User: My target is an HPt domain-containing protein from Methylobacterium: MVQDAPDRPAPPVYDSRTLEELEGIFGRTRLMDLLDRLKTEIGERLQAPVAERAALGQDAHTLLSVSGSLGFLDLSSRCSEVERACLQGADLTAPLAAARKSAATAVAAIRALQDRT

The starting antibody Fv is: VH: QVQLVQSGAEVKKPGASVKVSCKASGYISKNVYISWVRQAPGQGIEWMGWIKLYRGTTNYAQKVQGRVTMTTDRSTSTAYMDLRSLRSDDTAVYYCARERIELGKRGGFYPVIDVWGQGTTVTVSS VL: DVVMTQSPLSLPVTLGQPASISCRSSQSLLNSFGINGLNWFQQRPGQSPRRLIYKASSRASGVPDRFSGSGSGTDFTLKISRVEAEDVGFYYCMQVLQLPYTFGGGTKVEIK

Co-folded model of the target and the binder:
Amino acid sequence: MVQDAPDRPAPPVYDSRTLEELEGIFGRTRLMDLLDRLKTEIGERLQAPVAERAALGQDAHTLLSVSGSLGFLDLSSRCSEVERACLQGADLTAPLAAARKSAATAVAAIRALQDRT
Amino acid sequence: QVQLVQSGAEVKKPGASVKVSCKASGYISKNVYISWVRQAPGQGIEWMGWIKLYRGTTNYAQKVQGRVTMTTDRSTSTAYMDLRSLRSDDTAVYYCARERIELGKRGGFYPVIDVWGQGTTVTVSS
Amino acid sequence: DVVMTQSPLSLPVTLGQPASISCRSSQSLLNSFGINGLNWFQQRPGQSPRRLIYKASSRASGVPDRFSGSGSGTDFTLKISRVEAEDVGFYYCMQVLQLPYTFGGGTKVEIK
């Protein structure tokens, strides 16, 4: 008799193992500064009104790298989708909405992480 | 282009304090740290700590913990290093250096120390 | 603290000939992203340090291509392919993987 596989938990907003590793390398103070950097990058590159596709594509590329390096893998993935849509000339409505939703969740998580310190 | 200009040489007696300034000119992002190092005559280089220029948060090396205070003045883009209870072995050239945390093209953060001040000689003698 | 060991301490060289400086760390400087936190600095007589190499092998802007860095983990090398008179001075490796940042003891390069 084969048991059903257990339900997988929903992906976390961030990978805590990544943040623990970065804390070990840079220390807690510098990790909090890097998290502030991600919040700033979100505000400047994603939440502002879209002026041009080429600029948005470049901003999405920067955001996917910053968020991915901090373990915010869902946000990184959504920013990759925005970049791809910009490069392909595709409709931006759904990818941008998804990235902005993931970003809002990421900002809330960052604030919670910073409050625990 | 960024330049770091430090205050002039100081001669102090043991037990006194010294405050060295480091003024940054040119474009300064809010992600800049100022690291402080010193180099005693004929000796290697010792890191003393850093201060985040925009926010004023600090990290001090254990060796100088308790005797050093680093501060900033954002209005003038100036960092300060105040070393108290001076001893003769604090005689050194003190440097400030710009430090940034950069992101690699394939991801990953790393610190970069790229611009150095001209140095400030502090002599401690009785 | 990460201990950084440089060799040689003194390196007399003939103009136009290659020079090689070794730096060894007490632990790996390779972070989880595959980046080595190792810098090389030049300090000419009476001057402040100048960055030559970062991330073990990346040349800083304005540094001549006769300077190169190599190595990973615990063993690193700075090479000068053809030494010029202006290359006289001290050379230091510096680890920036973790605080406190630490430096090698330095290598004095001089013309024989």
């Amino acid at each position: 008799m084969v048991q059903d596989a257990p339900d997988r938990p929903a992906p976390p907003v961030y990978d805590s193992r990544t943040l623990e590793e970065l804390e070990g390398i840079f220390g807690r103070t510098r990790l909090m500064d890097l998290l502030d950097r991600l919040k700033t990058e979100i505000g400047e590159r994603l939440q502002a009104p879209v002026a041009e596709r080429a600029a948005l594509g470049q901003d999405a590329h920067t955001l996917l790298s910053v968020s991915g390096s901090l373990g915010f893998l869902d946000l990184s993935s959504r920013c990759s989708e925005v970049e791809r849509a910009c490069l392909q000339g595709a409709d931006l409505t759904a990818p941008l909405a998804a990235a902005r939703k993931s970003a809002a969740t990421a900002v809330a998580a960052i604030r919670a992480l910073q409050d625990r310190t | 282009q960024v330049q770091l200009v430090q205050s002039g040489a100081e001669v102090k007696k043991p037990g006194a304090s010294v405050k060295v300034s480091c003024k940054a000119s040119g474009y300064i992002s809010k992600n800049v740290y100022i690291s402080w190092v010193r180099q005693a005559p004929g000796q290697g280089i010792e890191w003393m700590g850093w201060i985040k220029l925009y926010r004023g948060t600090t990290n001090y090396a254990q060796k100088v913990q308790g005797r050093v205070t680093m501060t900033t003045d954002r209005s003038t883009s100036t960092a300060y290093m105040d070393l108290r209870s001076l001893r003769s072995d604090d005689t050194a050239v003190y440097y400030c250096a710009r430090e940034r945390i950069e992101l690699g093209k394939r991801g990953g953060f790393y610190p970069v120390i790229d611009v150095w001040g001209q140095g400030t000689t502090v002599t401690v003698s009785s | 603290d990460v201990v950084m060991t440089q060799s040689p301490l003194s390196l007399p060289v003939t103009l136009g000939q290659p020079a090689s400086i070794s730096c060894r760390s007490s632990q790996s400087l390779l972070n989880s992203f595959g980046i080595n936190g190792l810098n090389w600095f030049q300090q000419r007589p009476g001057q402040s340090p100048r960055r030559l190499i970062y991330k073990a092998s990346s040349r800083a802007s304005g540094v001549p291509d006769r300077f190169s860095g190599s190595g990973s983990g615990t063993d690193f090398t700075l090479k000068i392919s053809r030494v010029e008179a202006e290359d006289v001075g001290f050379y230091y490796c510096m680890q920036v993987l973790q605080l406190p940042y630490t430096f090698g003891g330095g290598t004095k390069v001089e013309i024989k």

How does it sit?

Advisor: It lies against the target's helices. I number each chain sequentially and mark antibody residues heavy or light; unmarked residues are the target's. Heavy Y33, W50, E99 and I101 and light Y101 surround R30, while heavy K52 and R55 form salt bridges with D33. Heavy CDR3 covers F26, L34, S65, V66, S69 and L70, and light CDR1 reaches E21 and L22. All structures and binding effects here are computed, not measured, and may be mistaken.

User: The backbone of heavy G108 hydrogen-bonds to S69, and light F33 rests on L22 and S69. Would G to R at heavy position 108, with F to N at light position 33, leave binding unaffected?

Advisor: No, predicted binding drops sharply. The candidate has no reliable placement on the target. Crowding near S69 or the lost aromatic ring could be responsible.

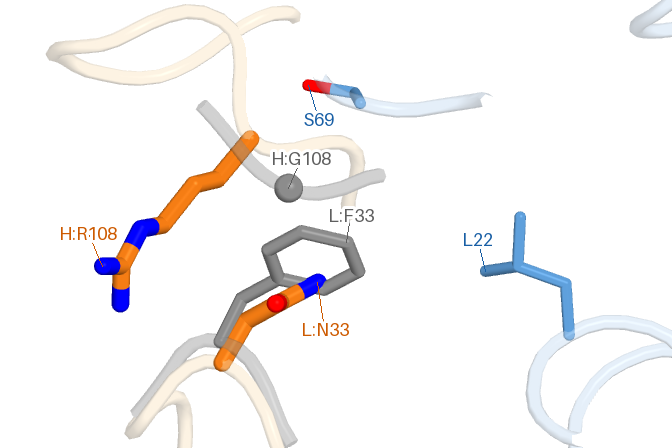
Light F33N and heavy G108R overlaid on the starting pose near L22 and S69, with old side chains gray, new ones orange and target residues blue. Each close-up shows one of several predicted models, with close polar atoms joined by dashes; the discussion ignores those that don't recur across predictions.

User: Heavy P111 leans on F26. True or false: P to A at position 111 costs binding.

Advisor: False; it is predicted to gain binding and becomes the current lead. Alanine only grazes F26, so the benefit may come from relieving crowding or proline's constraint on the loop.

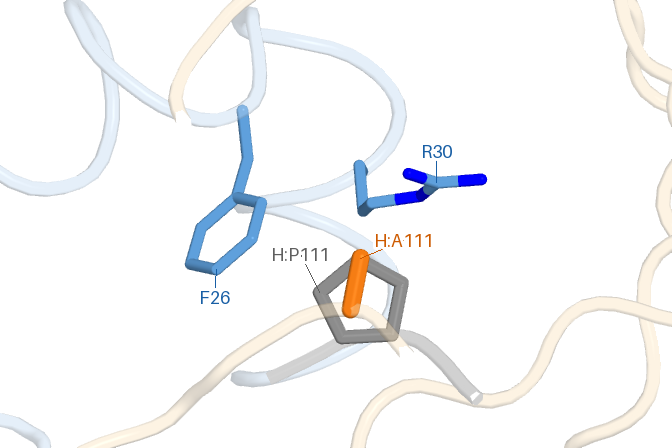
Heavy P111A with F26 and R30.

User: Light L99 brushes I25 and F26. Which way does L to D at position 99 shift affinity?

Advisor: Downward, by prediction. Aspartate skims F26 and R30 without forming a salt bridge, probably leaving its charge poorly compensated beside a nonpolar patch.

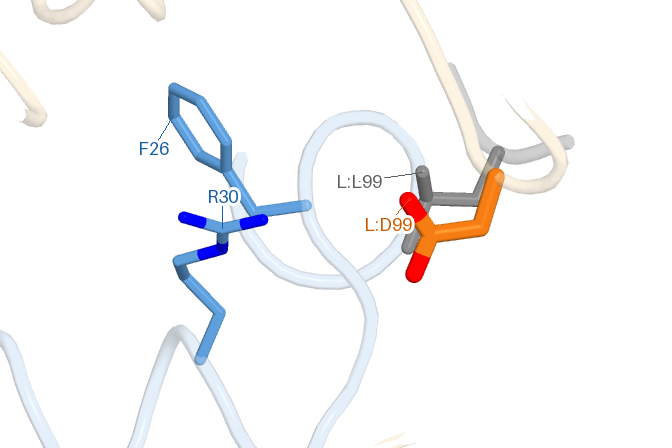
Light L99D with F26 and R30.

User: Light Y101 hydrogen-bonds to R30. Is binding indifferent to Y to F at position 101?

Advisor: No, it is expected to fall. Without the hydroxyl that bond disappears, the likely cause, and the ring hardly reaches R30. Heavy R55 also loses a salt bridge to D36, and heavy I101 a backbone bond to R37.

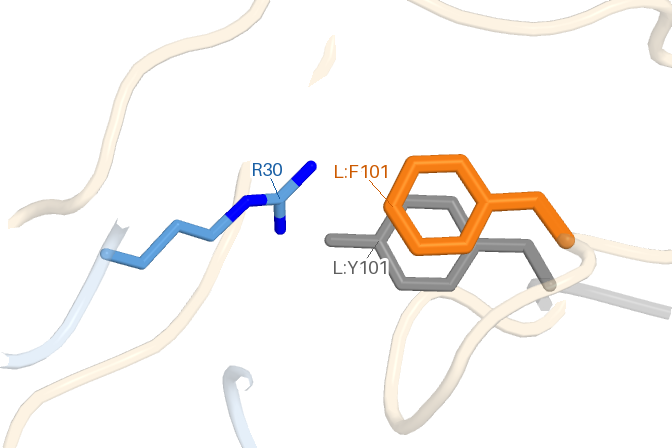
Light Y101F with R30.

User: Heavy Y33 lies against R30 and hydrogen-bonds to D33, while light L99 brushes I25 and F26. True or false: Y to I at heavy position 33, with L to M at light position 99, costs binding.

Advisor: True, with a large predicted loss and no dependable bound arrangement. Isoleucine cannot bond to D33, but either change could be to blame.

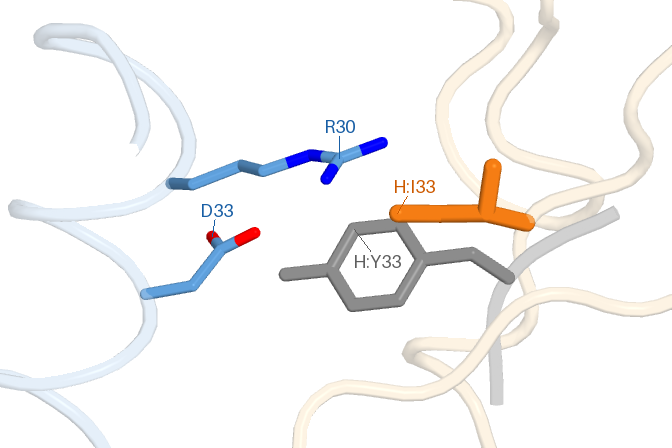
Heavy Y33I with R30 and D33.

User: Heavy G108 has that backbone bond to S69. Predict how G to A at position 108 shifts affinity.

Advisor: Steeply downward; no convincing complex is predicted. A single methyl group is enough, suggesting that the loop needs glycine's small size or backbone freedom. That could also explain the arginine candidate.

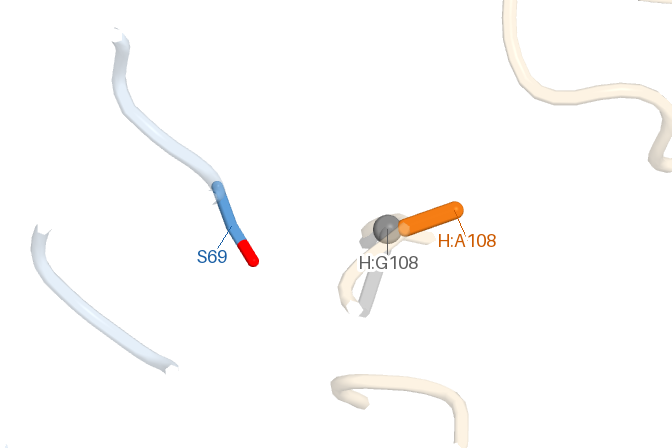
Heavy G108A with S69.

User: Light N31 just reaches I25. Would N to T at position 31 leave binding as it is?

Advisor: No, predicted binding rises greatly, and this candidate, which keeps heavy A111, becomes the current lead. Threonine only brushes E21 and I25, but light F33 gains contacts with T18 and G68, while the heavy chain's bonds to D36 and R37 go. The branched side chain may reseat light CDR1; its own contacts explain little.

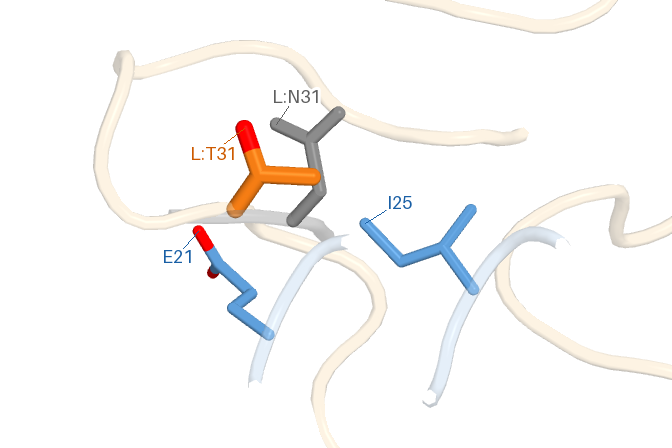
Light N31T with E21 and I25.

User: Light L97 rests on I25. True or false: L to Y at position 97 costs binding.

Advisor: False; predicted binding is retained at about the same level, and the current lead stays. Tyrosine skims E21, G24 and I25, perhaps trading one snug contact for several loose ones.

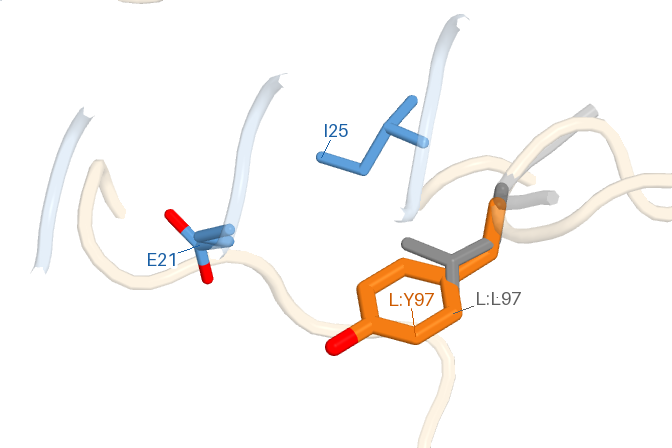
Light L97Y with E21 and I25.

User: Heavy Y33 contacts both R30 and D33. Where does Y to E at position 33 move affinity?

Advisor: Downward, in the prediction. Glutamate forms a salt bridge with R30 but sits near the negative D33, and heavy K52 loses its packing there. Repulsion and the missing hydrogen bond probably outweigh the new bridge.

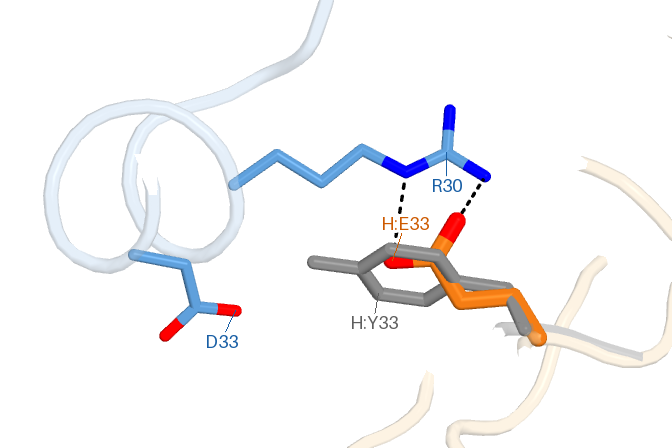
Heavy Y33E with R30 and D33.

User: Heavy Y54 has no stable target contact, and light L99 now grazes I25, F26 and R30. Is binding unaffected by Y to S at heavy position 54 with L to Y at light position 99?

Advisor: No, it is predicted to rise, and both changes enter the current lead. Light Y99 lies against F26 and hydrogen-bonds to its backbone and to R30. Heavy S54 has no lasting contact, while heavy T57 gains packing with T29 and heavy E99 with R30. Tyrosine's ring and hydroxyl plausibly suit this partly polar spot, though the paired changes cannot be credited separately.

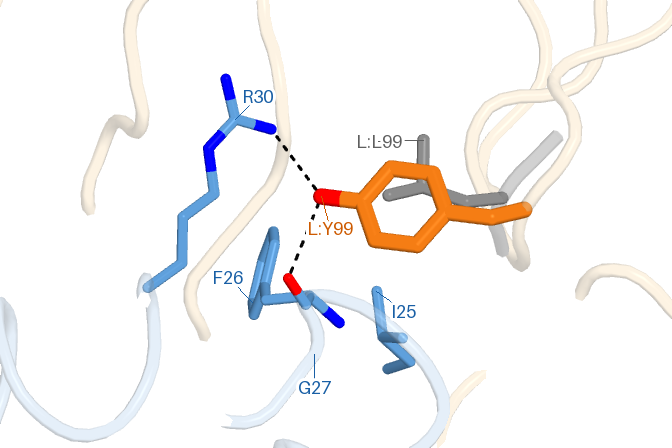
Light L99Y with I25, F26, G27 and R30.

User: Heavy E99 presses against R30 and forms a salt bridge with it. True or false: E to L at position 99 costs binding.

Advisor: True, a loss is predicted. Leucine still contacts R30 but cannot balance its charge, the probable cause. Light Y99 also loses its bond to the F26 backbone, although light Y101 gains one to the I25 backbone.

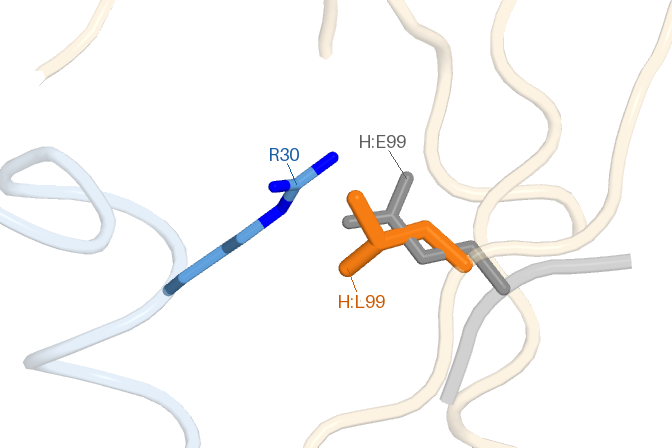
Heavy E99L with R30.

User: Light L97 still rests on I25. With light Y99 in place, which way does L to Y at position 97 shift affinity?

Advisor: Neither way; predicted affinity is about unchanged, and leucine stays. Tyrosine now sits against I25 as leucine does, so either side chain seems able to cover it.

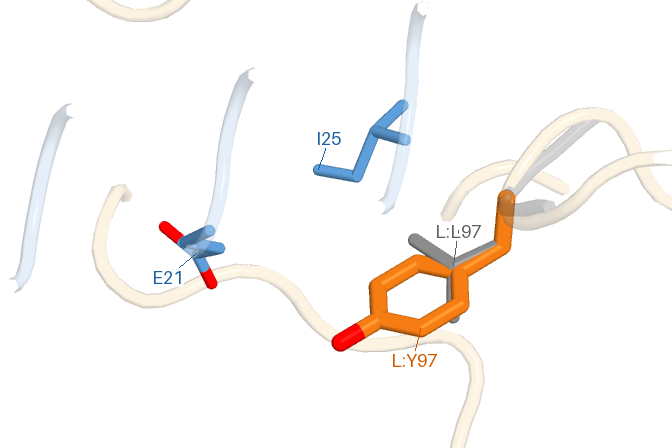
Light L97Y with E21 and I25.

User: Heavy E99 pairs with R30. Would E to F at position 99 leave binding unaffected?

Advisor: No, modelled binding drops. The ring contacts R30, but the salt bridge is gone and neighbouring contacts rearrange. As with leucine, nonpolar packing appears unable to replace the negative charge.

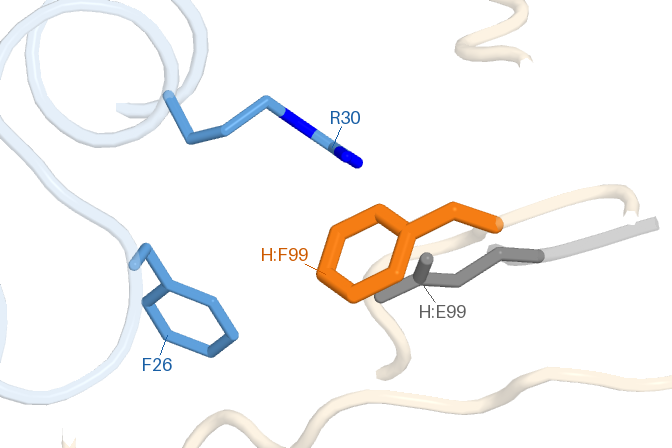
Heavy E99F with F26 and R30.

User: Heavy I101 nestles among F26, R30 and L34. True or false: I to Y at position 101 costs binding.

Advisor: True, and the predicted loss is large. Tyrosine keeps only L34, and heavy T57 leaves T29. The long ring probably cannot fit where the compact isoleucine does.

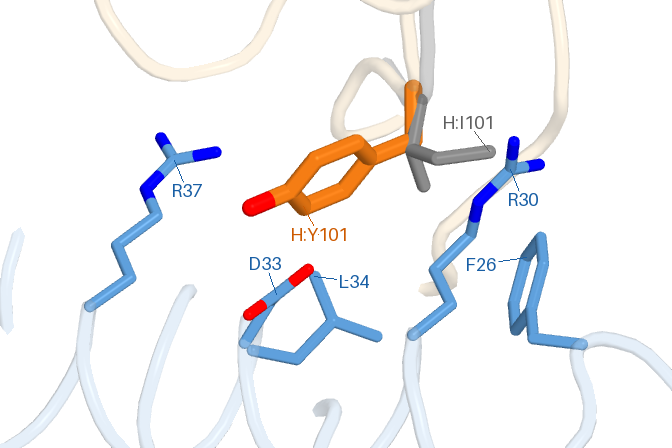
Heavy I101Y with F26, R30, D33, L34 and R37.

User: Heavy F109 contacts F26, L34, S69 and L70, and heavy A111 grazes F26. Predict the effect on affinity of F to I at position 109 with A to I at position 111.

Advisor: It likely falls a long way. Heavy I109 gains L22 but loses L70, heavy I111 presses on F26, and heavy K105 comes near the like-charged R45. The loop seems to shift, though which change drives that is unclear.

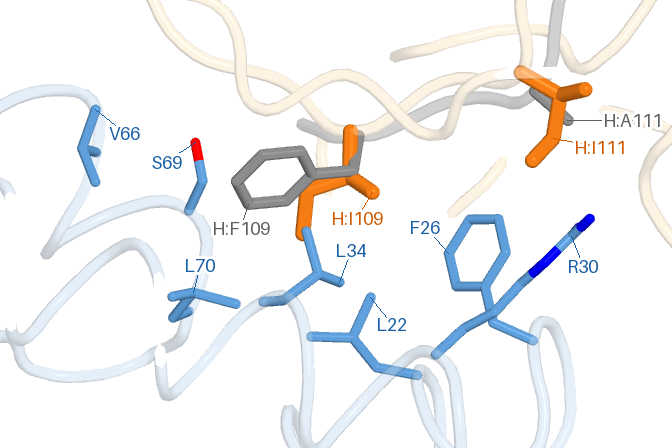
Heavy F109I and A111I with L22, F26, R30, L34, V66, S69 and L70.

User: Heavy F109 occupies that pocket of F26, L34, S69 and L70. Would F to Y at position 109 alone leave binding unaffected?

Advisor: No, predicted binding drops sharply. Tyrosine keeps those contacts and adds L22, while heavy K52 loses packing with D33 and heavy E99 with R30. Its hydroxyl finds no hydrogen bond to the target, so burying it in a mostly nonpolar pocket is the likely penalty.

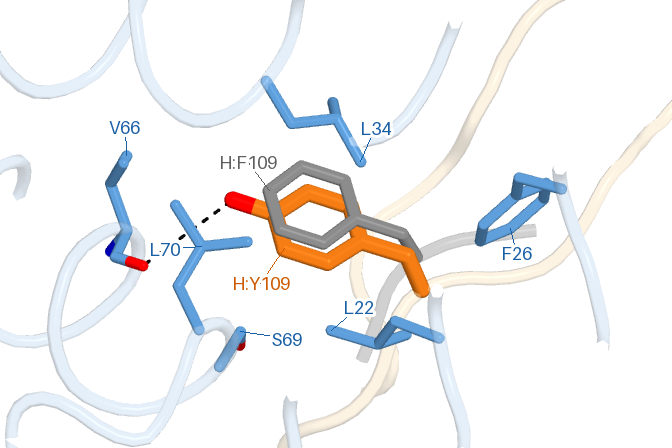
Heavy F109Y with L22, F26, L34, V66, S69 and L70.

User: Which design is best overall, and what does this target want?

Advisor: The best carries heavy Y54S and P111A with light N31T and L99Y. It is predicted to bind far better than the start, with a confidently modelled interface: VH: QVQLVQSGAEVKKPGASVKVSCKASGYISKNVYISWVRQAPGQGIEWMGWIKLSRGTTNYAQKVQGRVTMTTDRSTSTAYMDLRSLRSDDTAVYYCARERIELGKRGGFYAVIDVWGQGTTVTVSS VL: DVVMTQSPLSLPVTLGQPASISCRSSQSLLTSFGINGLNWFQQRPGQSPRRLIYKASSRASGVPDRFSGSGSGTDFTLKISRVEAEDVGFYYCMQVLQYPYTFGGGTKVEIK

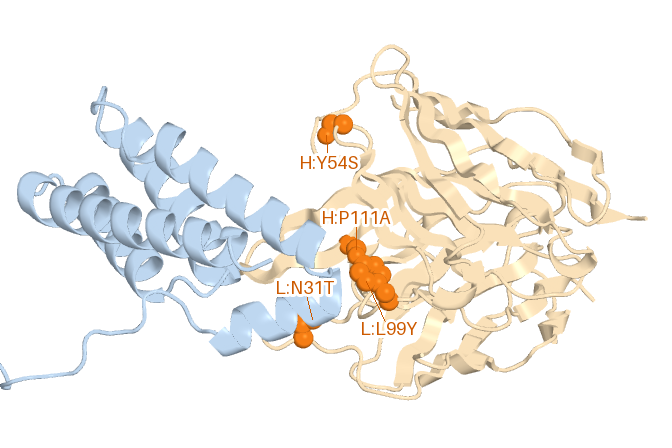
The whole final complex, with the target pale blue, the antibody pale orange and side chains that differ from the start as orange spheres.

The predictions favor surrounding R30 with a negative charge at heavy 99 and hydrogen-bonding tyrosines at light 101 and, less certainly, light 99. Tyrosine at heavy 33 spans R30 and D33, with heavy K52 pairing with D33. The nonpolar patch around F26 and L34 suits a compact isoleucine at heavy 101 and phenylalanine at heavy 109, supported by glycine at heavy 108 and alanine at heavy 111. Threonine is favored at light 31, near the light F33 ring, while light 97 accepts leucine or tyrosine.

They argue against acids at heavy 33 or light 99, nonpolar residues at heavy 99, removing the hydroxyl at light 101, tyrosine at heavy 101 or 109, and even a small side chain at heavy 108.